Biochemist: The target is the bifunctional protein FolD from Candidatus Saccharibacteria: MPTPSLDGRELASFIKQRQARQVRHLRQAHSITPKLLIITPLDASGPINAYVRYKQAYAADILVETEVAPTAETDMPGVIDRANNDPHIHGIIVQLPLNDPSQTDAIVQRISPAKDVDGLSGPQAAYTPATAQAIDWLLAGYNISLDNKQLAIIGRGRLVGAPLERLWRDRGLTVTVCDRQTPNTTEIIAASDVIVTATGQPRLITADMIKTGAVVVDAGTASEGGVIVGDVDPSLRERSDVTLTPEKGGVGPLTIAVMIDHVIQAAQATIKSREE

The starting design is a minibinder of 70 residues: MKLTISRDNAYNFDKLDEEVKKILKEEQPELYKFLKEFSKFRKRNKMKKHVKIFDDILDEFSKDTDVTFV

A model of the two together, with the target as the first chain:
């Protein structure tokens, strides 16, 4: 029997229908148009521009307003300060990577926690980091129970591994987190029922590492010869006894849906303020 | 026209009465499309239990339509 694919595009299409109705209500009943500001580096690369276009297209479909602000990194603090104080802007993101990655923390942490819809400003953020939440949504939407399961997270990065660990531990789940310094990662993976990998190392996770019936979420992104690749080796995709994210469209589309969901929530939070 | 649909039937589009399907298609085409697509998704993935993400979608449809899910 074929195993199901964890298709984030398909799941996002269902969630988007709920979001469309929520936005319609905000616009019609409260005269609120949810709005996202997307701050980009001035010389944004092709991939950065593609990610921005995907977000704009998603938002446009459900009448969430977007504004793209190409901004020199030295000017980003001022743009963020103005947007933090603009009552018509409900969400603010900085499209990463920056030209100077060492500035990332200082810039993203300047975003007001209430408008930090990617959830990047740290423990005070109002929202769970979008990719971590998307992985949790993906598993829930495909009815993958995490209760009494051996859960492994491969990679303890800022955007995925660390926040997902926090999200799952806050729910009382038992999670093993591995990084490059973990000596028994292969043994941990082999014992695991659900594996989320977000290392950015191409082909790290191979078919012989994974037990029958396991669920694998590939949240890795890396470049090989100009092509974006995940952490999973093609050999794993030949197995019919493992549930796996598709090569393209697993976590990424759902991450956009989550981020837009946070914009809608931020807009909803302004209803009382506006009515006073 | 007011409709009351069980959540079990909402998850199983083919079990809906043909008259209910006709009313939905005419009066609530977005909900009709969602229920039809969701039922296919549920069958393809062999889902036996209700999932909060999808129940939340049904709840949102109830807020501004004459359809109630029980």
């Amino acid at each position: 029997m074929p195993t199901p694919s964890l298709d984030g595009r398909e799941l996002a299409s269902f969630i988007k229908q709920r979001q469309a109705r929520q936005v319609r209500h905000l616009r019609q009943a409260h005269s609120i148009t949810p709005k996202l500001l997307i701050i980009t580096p001035l010389d944004a690369s092709g991939p950065i521009n593609a990610y921005v276009r995907y977000k704009q297209a998603y938002a446009a479909d459900i009448l969430v307003e977007t504004e793209v602000a190409p901004t020199a990194e030295t000017d980003m603090p001022g743009v963020i300060d103005r947007a933090n104080n603009d009552p018509h802007i409900h969400g603010i993101i900085v499209q990463l990577p920056l030209n100077d990655p060492s500035q990332t923390d200082a810039i993203v942490q300047r975003i007001s926690p209430a408008k930090d819809v990617d959830g990047l400003s740290g423990p005070q953020a109002a929202y769970t980091p979008a990719t971590a939440q998307a992985i949790d949504w993906l598993l829930a939407g495909y009815n993958i129970s995490l209760d009494n399961k051996q859960l492994a997270i491969i990679g303890r990065g800022r955007l995925v591994g660390a926040p997902l660990e926090r999200l799952w531990r806050d729910r009382g789940l038992t999670v093993t987190v591995c990084d490059r310094q973990t000596p028994n990662t292969t043994e941990i993976i082999a014992a695991s029922d659900v594996i989320v990998t977000a290392t950015g190392q191409p082909r790290l996770i191979t078919a012989d590492m994974i037990k029958t019936g396991a669920v694998v979420v590939d949240a890795g992104t890396a470049s090989e010869g100009g092509v974006i690749v995940g952490d999973v080796d093609p050999s794993l995709r030949e197995r019919s006894d493992v549930t796996l994210t598709p090569e393209k469209g697993g976590v990424g589309p759902l991450t956009i849906a989550v981020m837009i969901d946070h914009v809608i929530q931020a807009a909803q939070a302004t209803i009382k303020s506006r009515e006073e | 026209m007011k409709l009351t649909i069980s959540r079990d039937n909402a998850y199983n589009f083919d079990k809906l009465d043909e008259e209910v399907k006709k009313i939905l298609k005419e009066e609530q085409p977005e909900l009709y499309k969602f229920l039809k697509e969701f039922s296919k998704f549920r069958k393809r993935n062999k889902m036996k239990k209700h999932v909060k993400i999808f129940d939340d979608i049904l709840d949102e449809f109830s807020k501004d339509t004459d359809v109630t899910f029980v």

Where do the two meet?

Structural biologist: The structures and binding outcomes here are all computer predictions, with nothing measured. The site is mostly helical and joins two stretches of the target, Glu10 to Arg24 and Trp137 to Asn143. Its nonpolar patch includes Leu11, Phe14, Ile15, Trp137 and Tyr142, bordered by Glu10 and by Arg18, Arg21 and Arg24. The binder covers it with its third and fourth helices and the loop between them.

Biochemist: What happens with aspartate in place of Ile57 and histidine in place of Glu60 on the binder?

Structural biologist: That design comes out far behind the start in the prediction. In the fourth helix, Ile57 originally rests against the target's Phe14 and Arg18, and Glu60 against its Arg18, Arg21 and Gln22. The variant cannot be placed reliably, so its contacts are unknown. Burying a charge by an aromatic ring and removing an acid near arginines could both be costly. The start remains the working design.

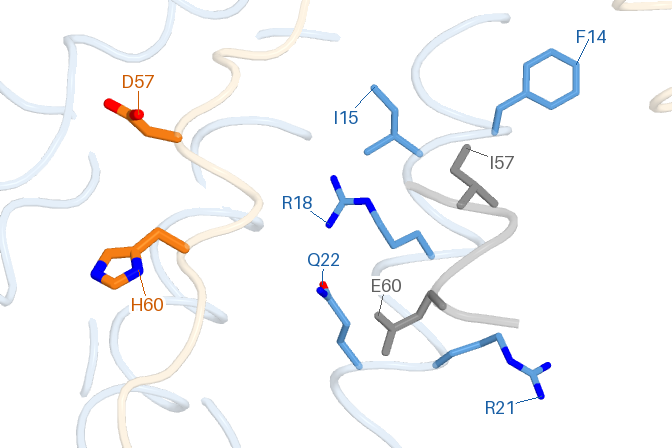
Aspartate in place of Ile57 and histidine in place of Glu60 are overlaid on the earlier pose near target Phe14, Arg18 and Arg21, with old side chains gray, new ones orange and target residues blue. Only one of the repeated predictions is pictured each time, with dashes for its possible hydrogen bonds; only those that persist from model to model count as bonds in the text.

Biochemist: How about isoleucine in place of Glu30, leucine in place of Phe41 and arginine in place of Lys49?

Structural biologist: It scores far below the working design and is dropped. Beforehand, Glu30 forms salt bridges with target Arg21 and Arg24, Phe41 lies against target Glu10, Phe14 and Tyr142, and Lys49 only grazes target Asn143. Afterward there is no trustworthy bound arrangement. I suspect the loss of the acid or the large ring, but the changes aren't separated.

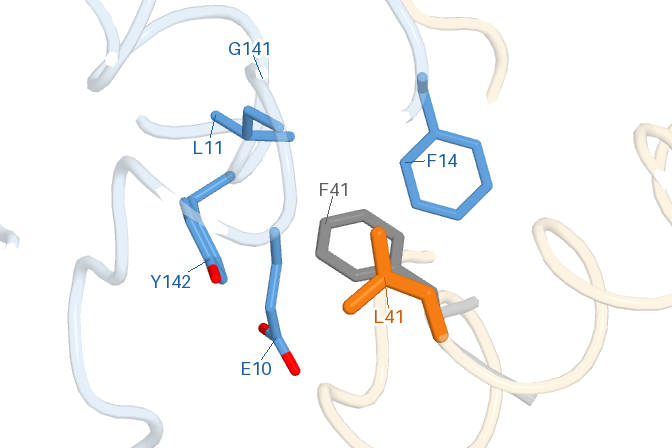
Leucine in place of Phe41 is shown near target Glu10, Phe14 and Tyr142.

Biochemist: And threonine in place of Val20?

Structural biologist: That is predicted to be helpful, and it enters the working design. Position 20 is in the binder's second helix, where neither residue keeps any contact with the target. Threonine has a similar shape with a hydroxyl replacing a methyl, but the contacts don't explain the gain.

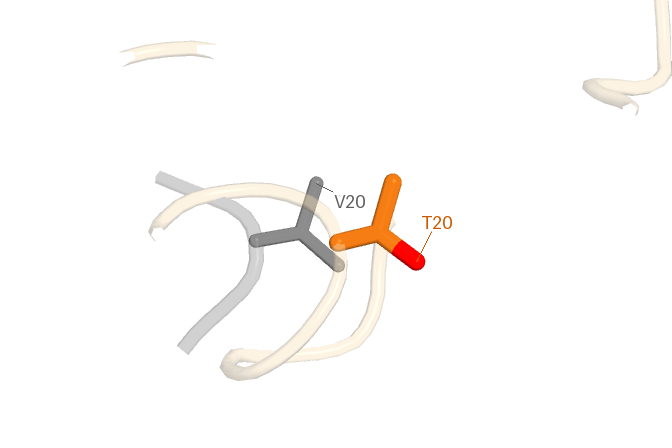
Threonine in place of Val20 is shown with no target residue near enough to draw.

Biochemist: What about isoleucine in place of Leu16 with methionine in place of Arg42?

Structural biologist: The pair scores below the working design and isn't kept. Neither position 16, in a loop, nor position 42, in the third helix, engages the target before or after. Binder Phe38 gains contact with target Phe14, which offers no obvious reason for the decline.

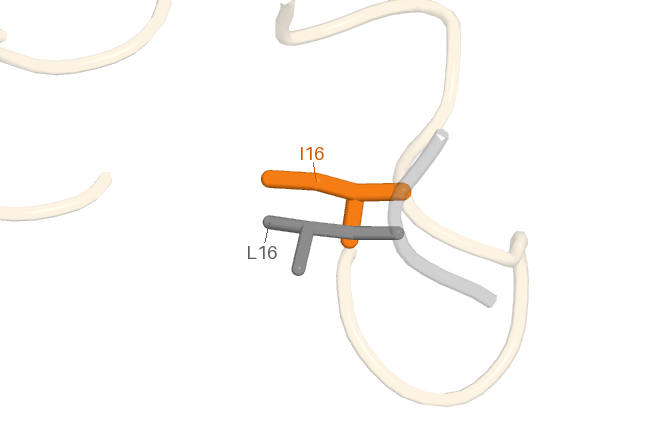
Isoleucine in place of Leu16 is shown with no target residue in range.

Biochemist: Suppose we have asparagine in place of Glu37 and glutamine in place of Met47.

Structural biologist: The prediction is about level, so the working design stands. In the binder's loop, Gln47 keeps methionine's contact with target Asn143, and its amide adds hydrogen bonds to the backbone of target Ala140 and Gly141. Binder Lys46 gains a backbone hydrogen bond to that same asparagine, and binder Phe38 meets target Phe14. However, Asn37 only brushes that ring, where Glu37 sat against it, and binder Ile53 and Phe54 lose target Ile15 and Phe14, respectively. The polar gains may be offset by lost packing.

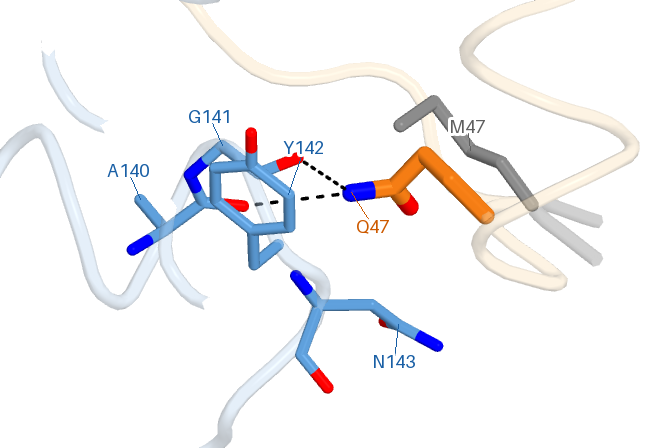
Glutamine in place of Met47 is shown beside target Ala140, Gly141, Tyr142 and Asn143.

Biochemist: And those same two changes plus glycine in place of Ser39?

Structural biologist: Again it scores about even, and nothing is carried forward. The same hydrogen bonds appear, and the same nonpolar contacts loosen. Position 39, in the third helix, has no lasting contact with the target as either residue.

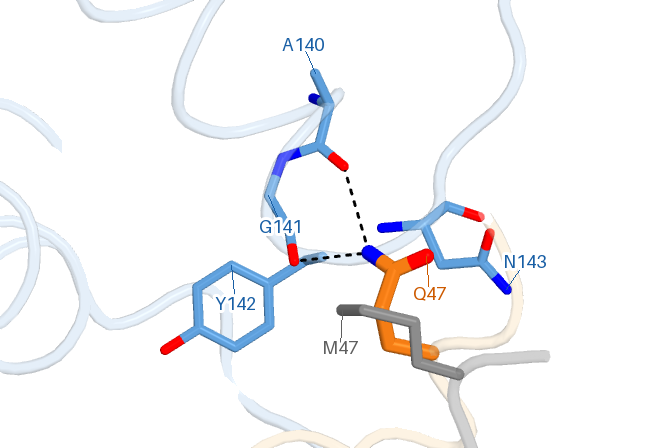
Glutamine in place of Met47 is shown in this design with target Ala140 through Asn143.

Biochemist: What does glutamate in place of Arg44 do?

Structural biologist: It is predicted to be harmful, so arginine stays. From the third helix, Arg44 makes a salt bridge with target Glu10. Glutamate removes that pairing and puts two negative charges close together, which probably accounts for the setback.

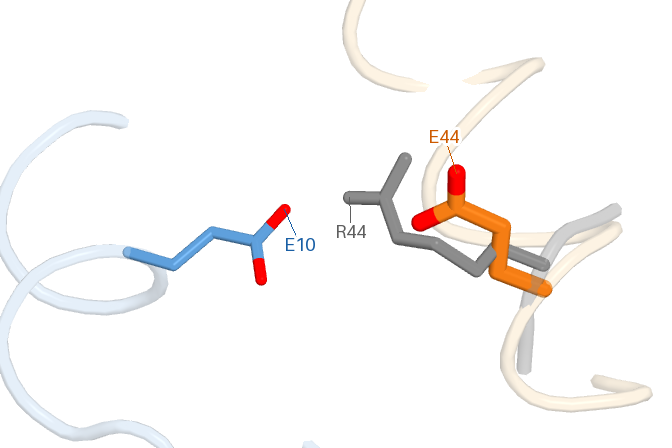
Glutamate in place of Arg44 is shown next to target Glu10.

Biochemist: How about asparagine in place of Glu37 with leucine in place of Phe38?

Structural biologist: This comes out ahead in the prediction and becomes the working design. Both third-helix positions keep their relationship with target Phe14: residue 37 lies against it and residue 38 just skims it. Binder Phe54 loses contact with target Gly141, so the contacts give no clear explanation. Asn37 also appears in the two level designs, which hints at a role for leucine, but neither change is seen alone.

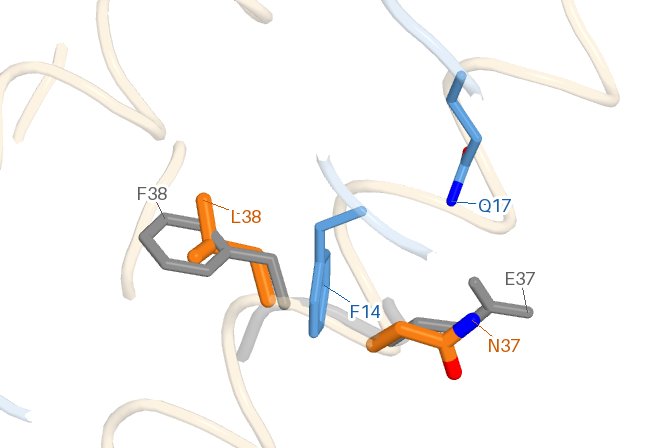
Asparagine in place of Glu37 and leucine in place of Phe38 are shown near target Phe14 and Gln17.

Biochemist: And glycine in place of Ser39 by itself?

Structural biologist: It is predicted to be harmless, though without benefit, and isn't adopted. Neither residue holds a contact with the target. Glycine often destabilizes helices, but no penalty is evident here.

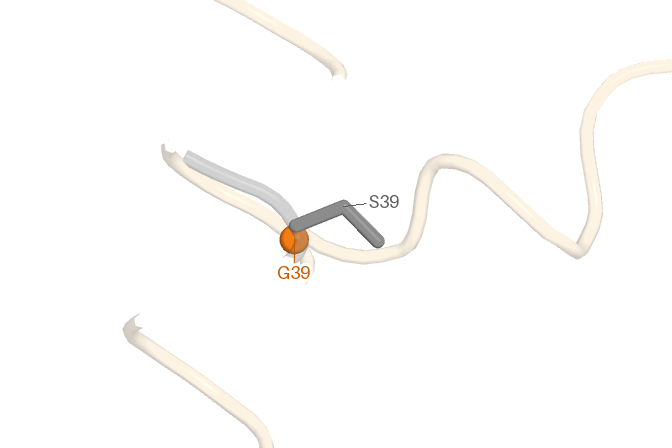
Glycine in place of Ser39 is shown with no target residue close enough to include.

Biochemist: What if that glycine comes with glutamine in place of Met47 and arginine in place of His50?

Structural biologist: It roughly ties with the working design, which stays. Met47 by now only lightly touches target Gly141 and Asn143, whereas Gln47 hydrogen bonds to that glycine's backbone and settles against target Tyr142 and Asn143. Position 39 and loop position 50 still make no persistent contact. Once more, a design with extra hydrogen bonding here shows no net gain.

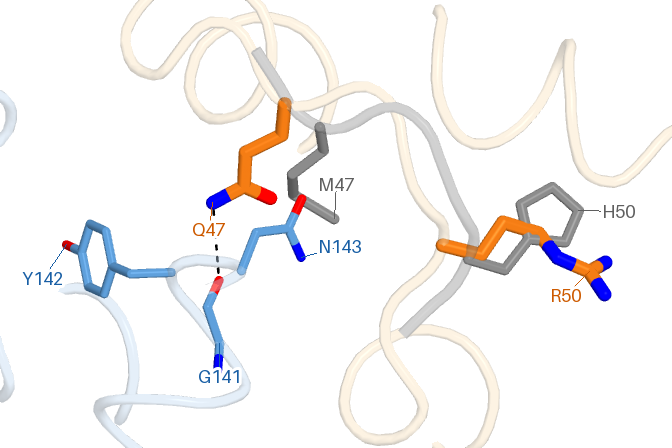
Glutamine in place of Met47 and arginine in place of His50 are shown with target Gly141, Tyr142 and Asn143.

Biochemist: Then glycine in place of Ser39, methionine in place of Arg42 and arginine in place of His50?

Structural biologist: Together they score above the working design, and all three are kept. Positions 39 and 42 remain out of steady contact, Arg50 now grazes target Asn143, and binder Met47 comes to rest on target Tyr142. The loop may sit better, though that is thin evidence. Met42 also occurs in a design that falls behind, and it never appears alone, so the credit belongs to the combination.

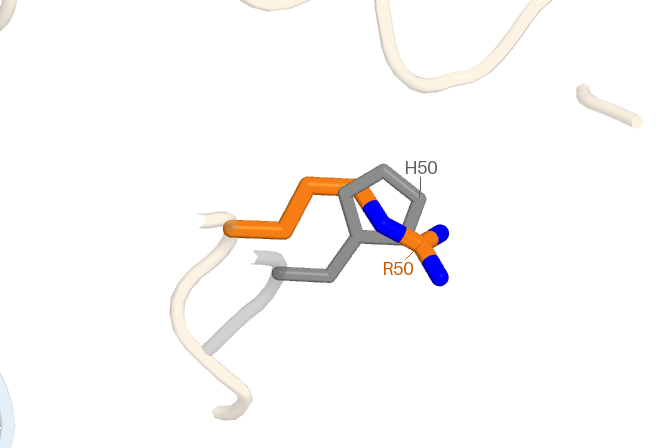
Arginine in place of His50 is shown with no target residue near enough to draw.

Biochemist: What about valine in place of Ile57?

Structural biologist: That makes little difference to the prediction, and isoleucine is retained. Valine, one carbon smaller, still meets target Arg18 but no longer reaches target Phe14. The position seems to tolerate a smaller nonpolar side chain.

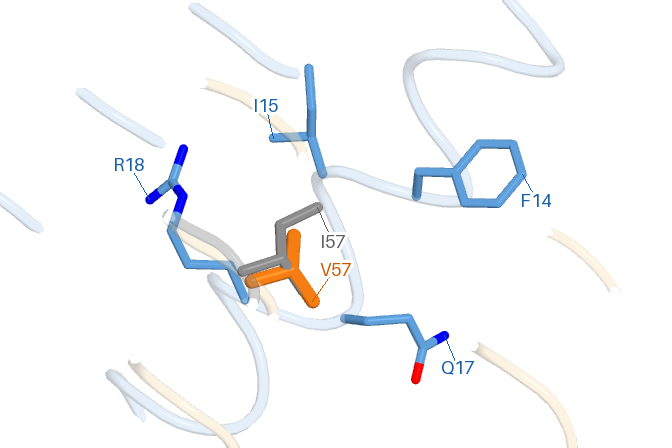
Valine in place of Ile57 is shown near target Phe14 and Arg18.

Biochemist: And phenylalanine in place of Leu38 with tryptophan in place of Phe61?

Structural biologist: The design falls far behind in the prediction and is set aside. Phe38 presses on target Phe14, which leucine only skims, while Trp61 keeps the fourth helix's contact with target Arg21. Binder Val51 and Phe54 gain target Ala140 and Gly141, respectively. But binder Asn37 and Phe54 lose target Phe14, and binder Glu30 loses its salt bridge to target Arg24. The two larger side chains may shift the helices, though I can't blame either alone.

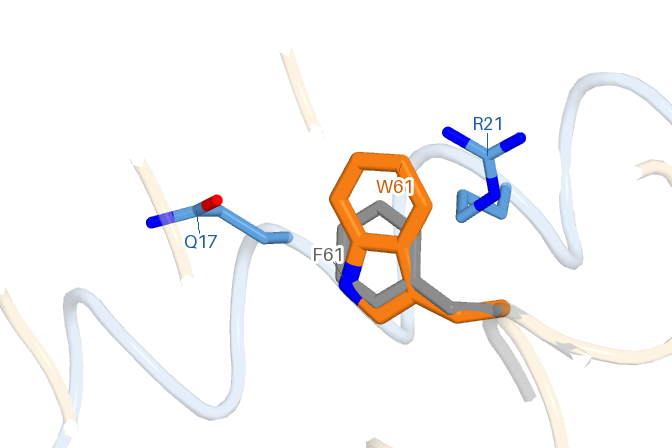
Tryptophan in place of Phe61 is shown beside target Gln17 and Arg21.

Biochemist: What happens with glutamate in place of Phe34?

Structural biologist: It scores below the working design, so phenylalanine remains. That third-helix ring lies against target Phe14 and Gln17. Glu34 instead pairs with target Arg21, while binder Glu30 loses its salt bridges and binder Asn37 leaves target Phe14. Binder Leu38, Phe41 and Asn45 gain contacts with target Phe14, Leu11 and Asn143, respectively. Apparently these don't repay the lost aromatic packing and the disrupted charge pairs.

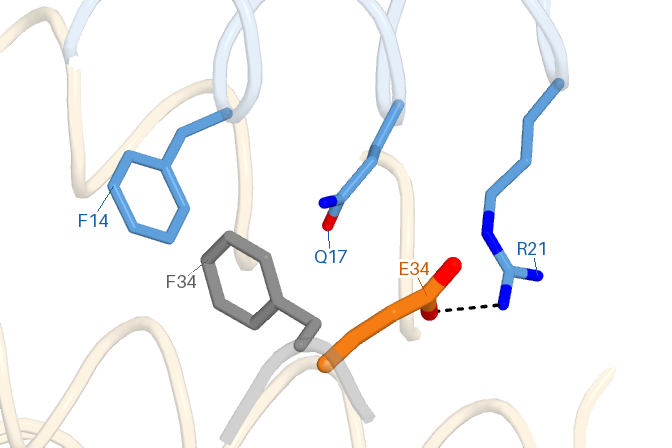
Glutamate in place of Phe34 is shown with target Phe14, Gln17 and Arg21.

Biochemist: Which design is best overall?

Structural biologist: The one carrying Thr20, Asn37, Leu38, Gly39, Met42 and Arg50: MKLTISRDNAYNFDKLDEETKKILKEEQPELYKFLKNLGKFMKRNKMKKRVKIFDDILDEFSKDTDVTFV

It comes out far ahead of the start in the prediction, with a confidently modelled interface.

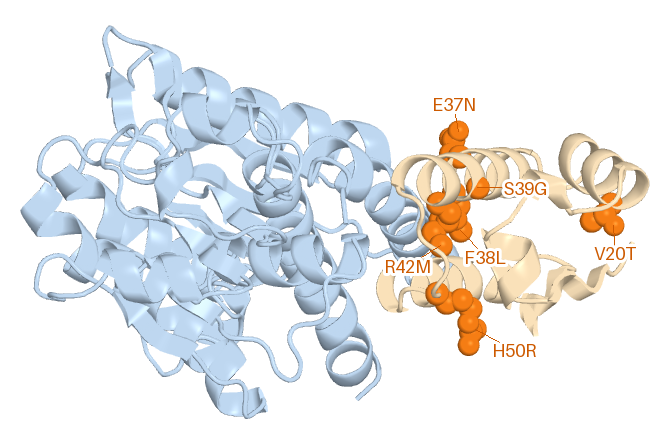
The final complex is shown with the target pale blue, the binder pale orange and side chains that differ from the start as orange spheres.

Biochemist: So what does this target want from a binder?

Structural biologist: The predictions favor a nonpolar center with complementary charges around it. The binder's aromatic Phe34, Phe41 and Phe54 gather around target Phe14, with Ile57 alongside, where valine also serves. Binder Ile53 covers target Ile15 and Trp137, and binder Met47 meets target Tyr142 and Asn143. At the edges, the favored binder has a positive Arg44 facing target Glu10, and acidic Glu30, Glu60 and Asp64 facing the target's arginines, with its Phe61 against target Arg21.

They disfavor acids at binder positions 34 and 44. With less certainty, since the changes come in groups, they also disfavor a charge at 57, losing the acids at 30 and 60 or the ring at 41, and enlarging 38 and 61 together. Designs with extra hydrogen bonds from position 47 merely break even. The predicted gains come from changes at the margin of the interface or away from it, with the aromatic center and salt bridges preserved.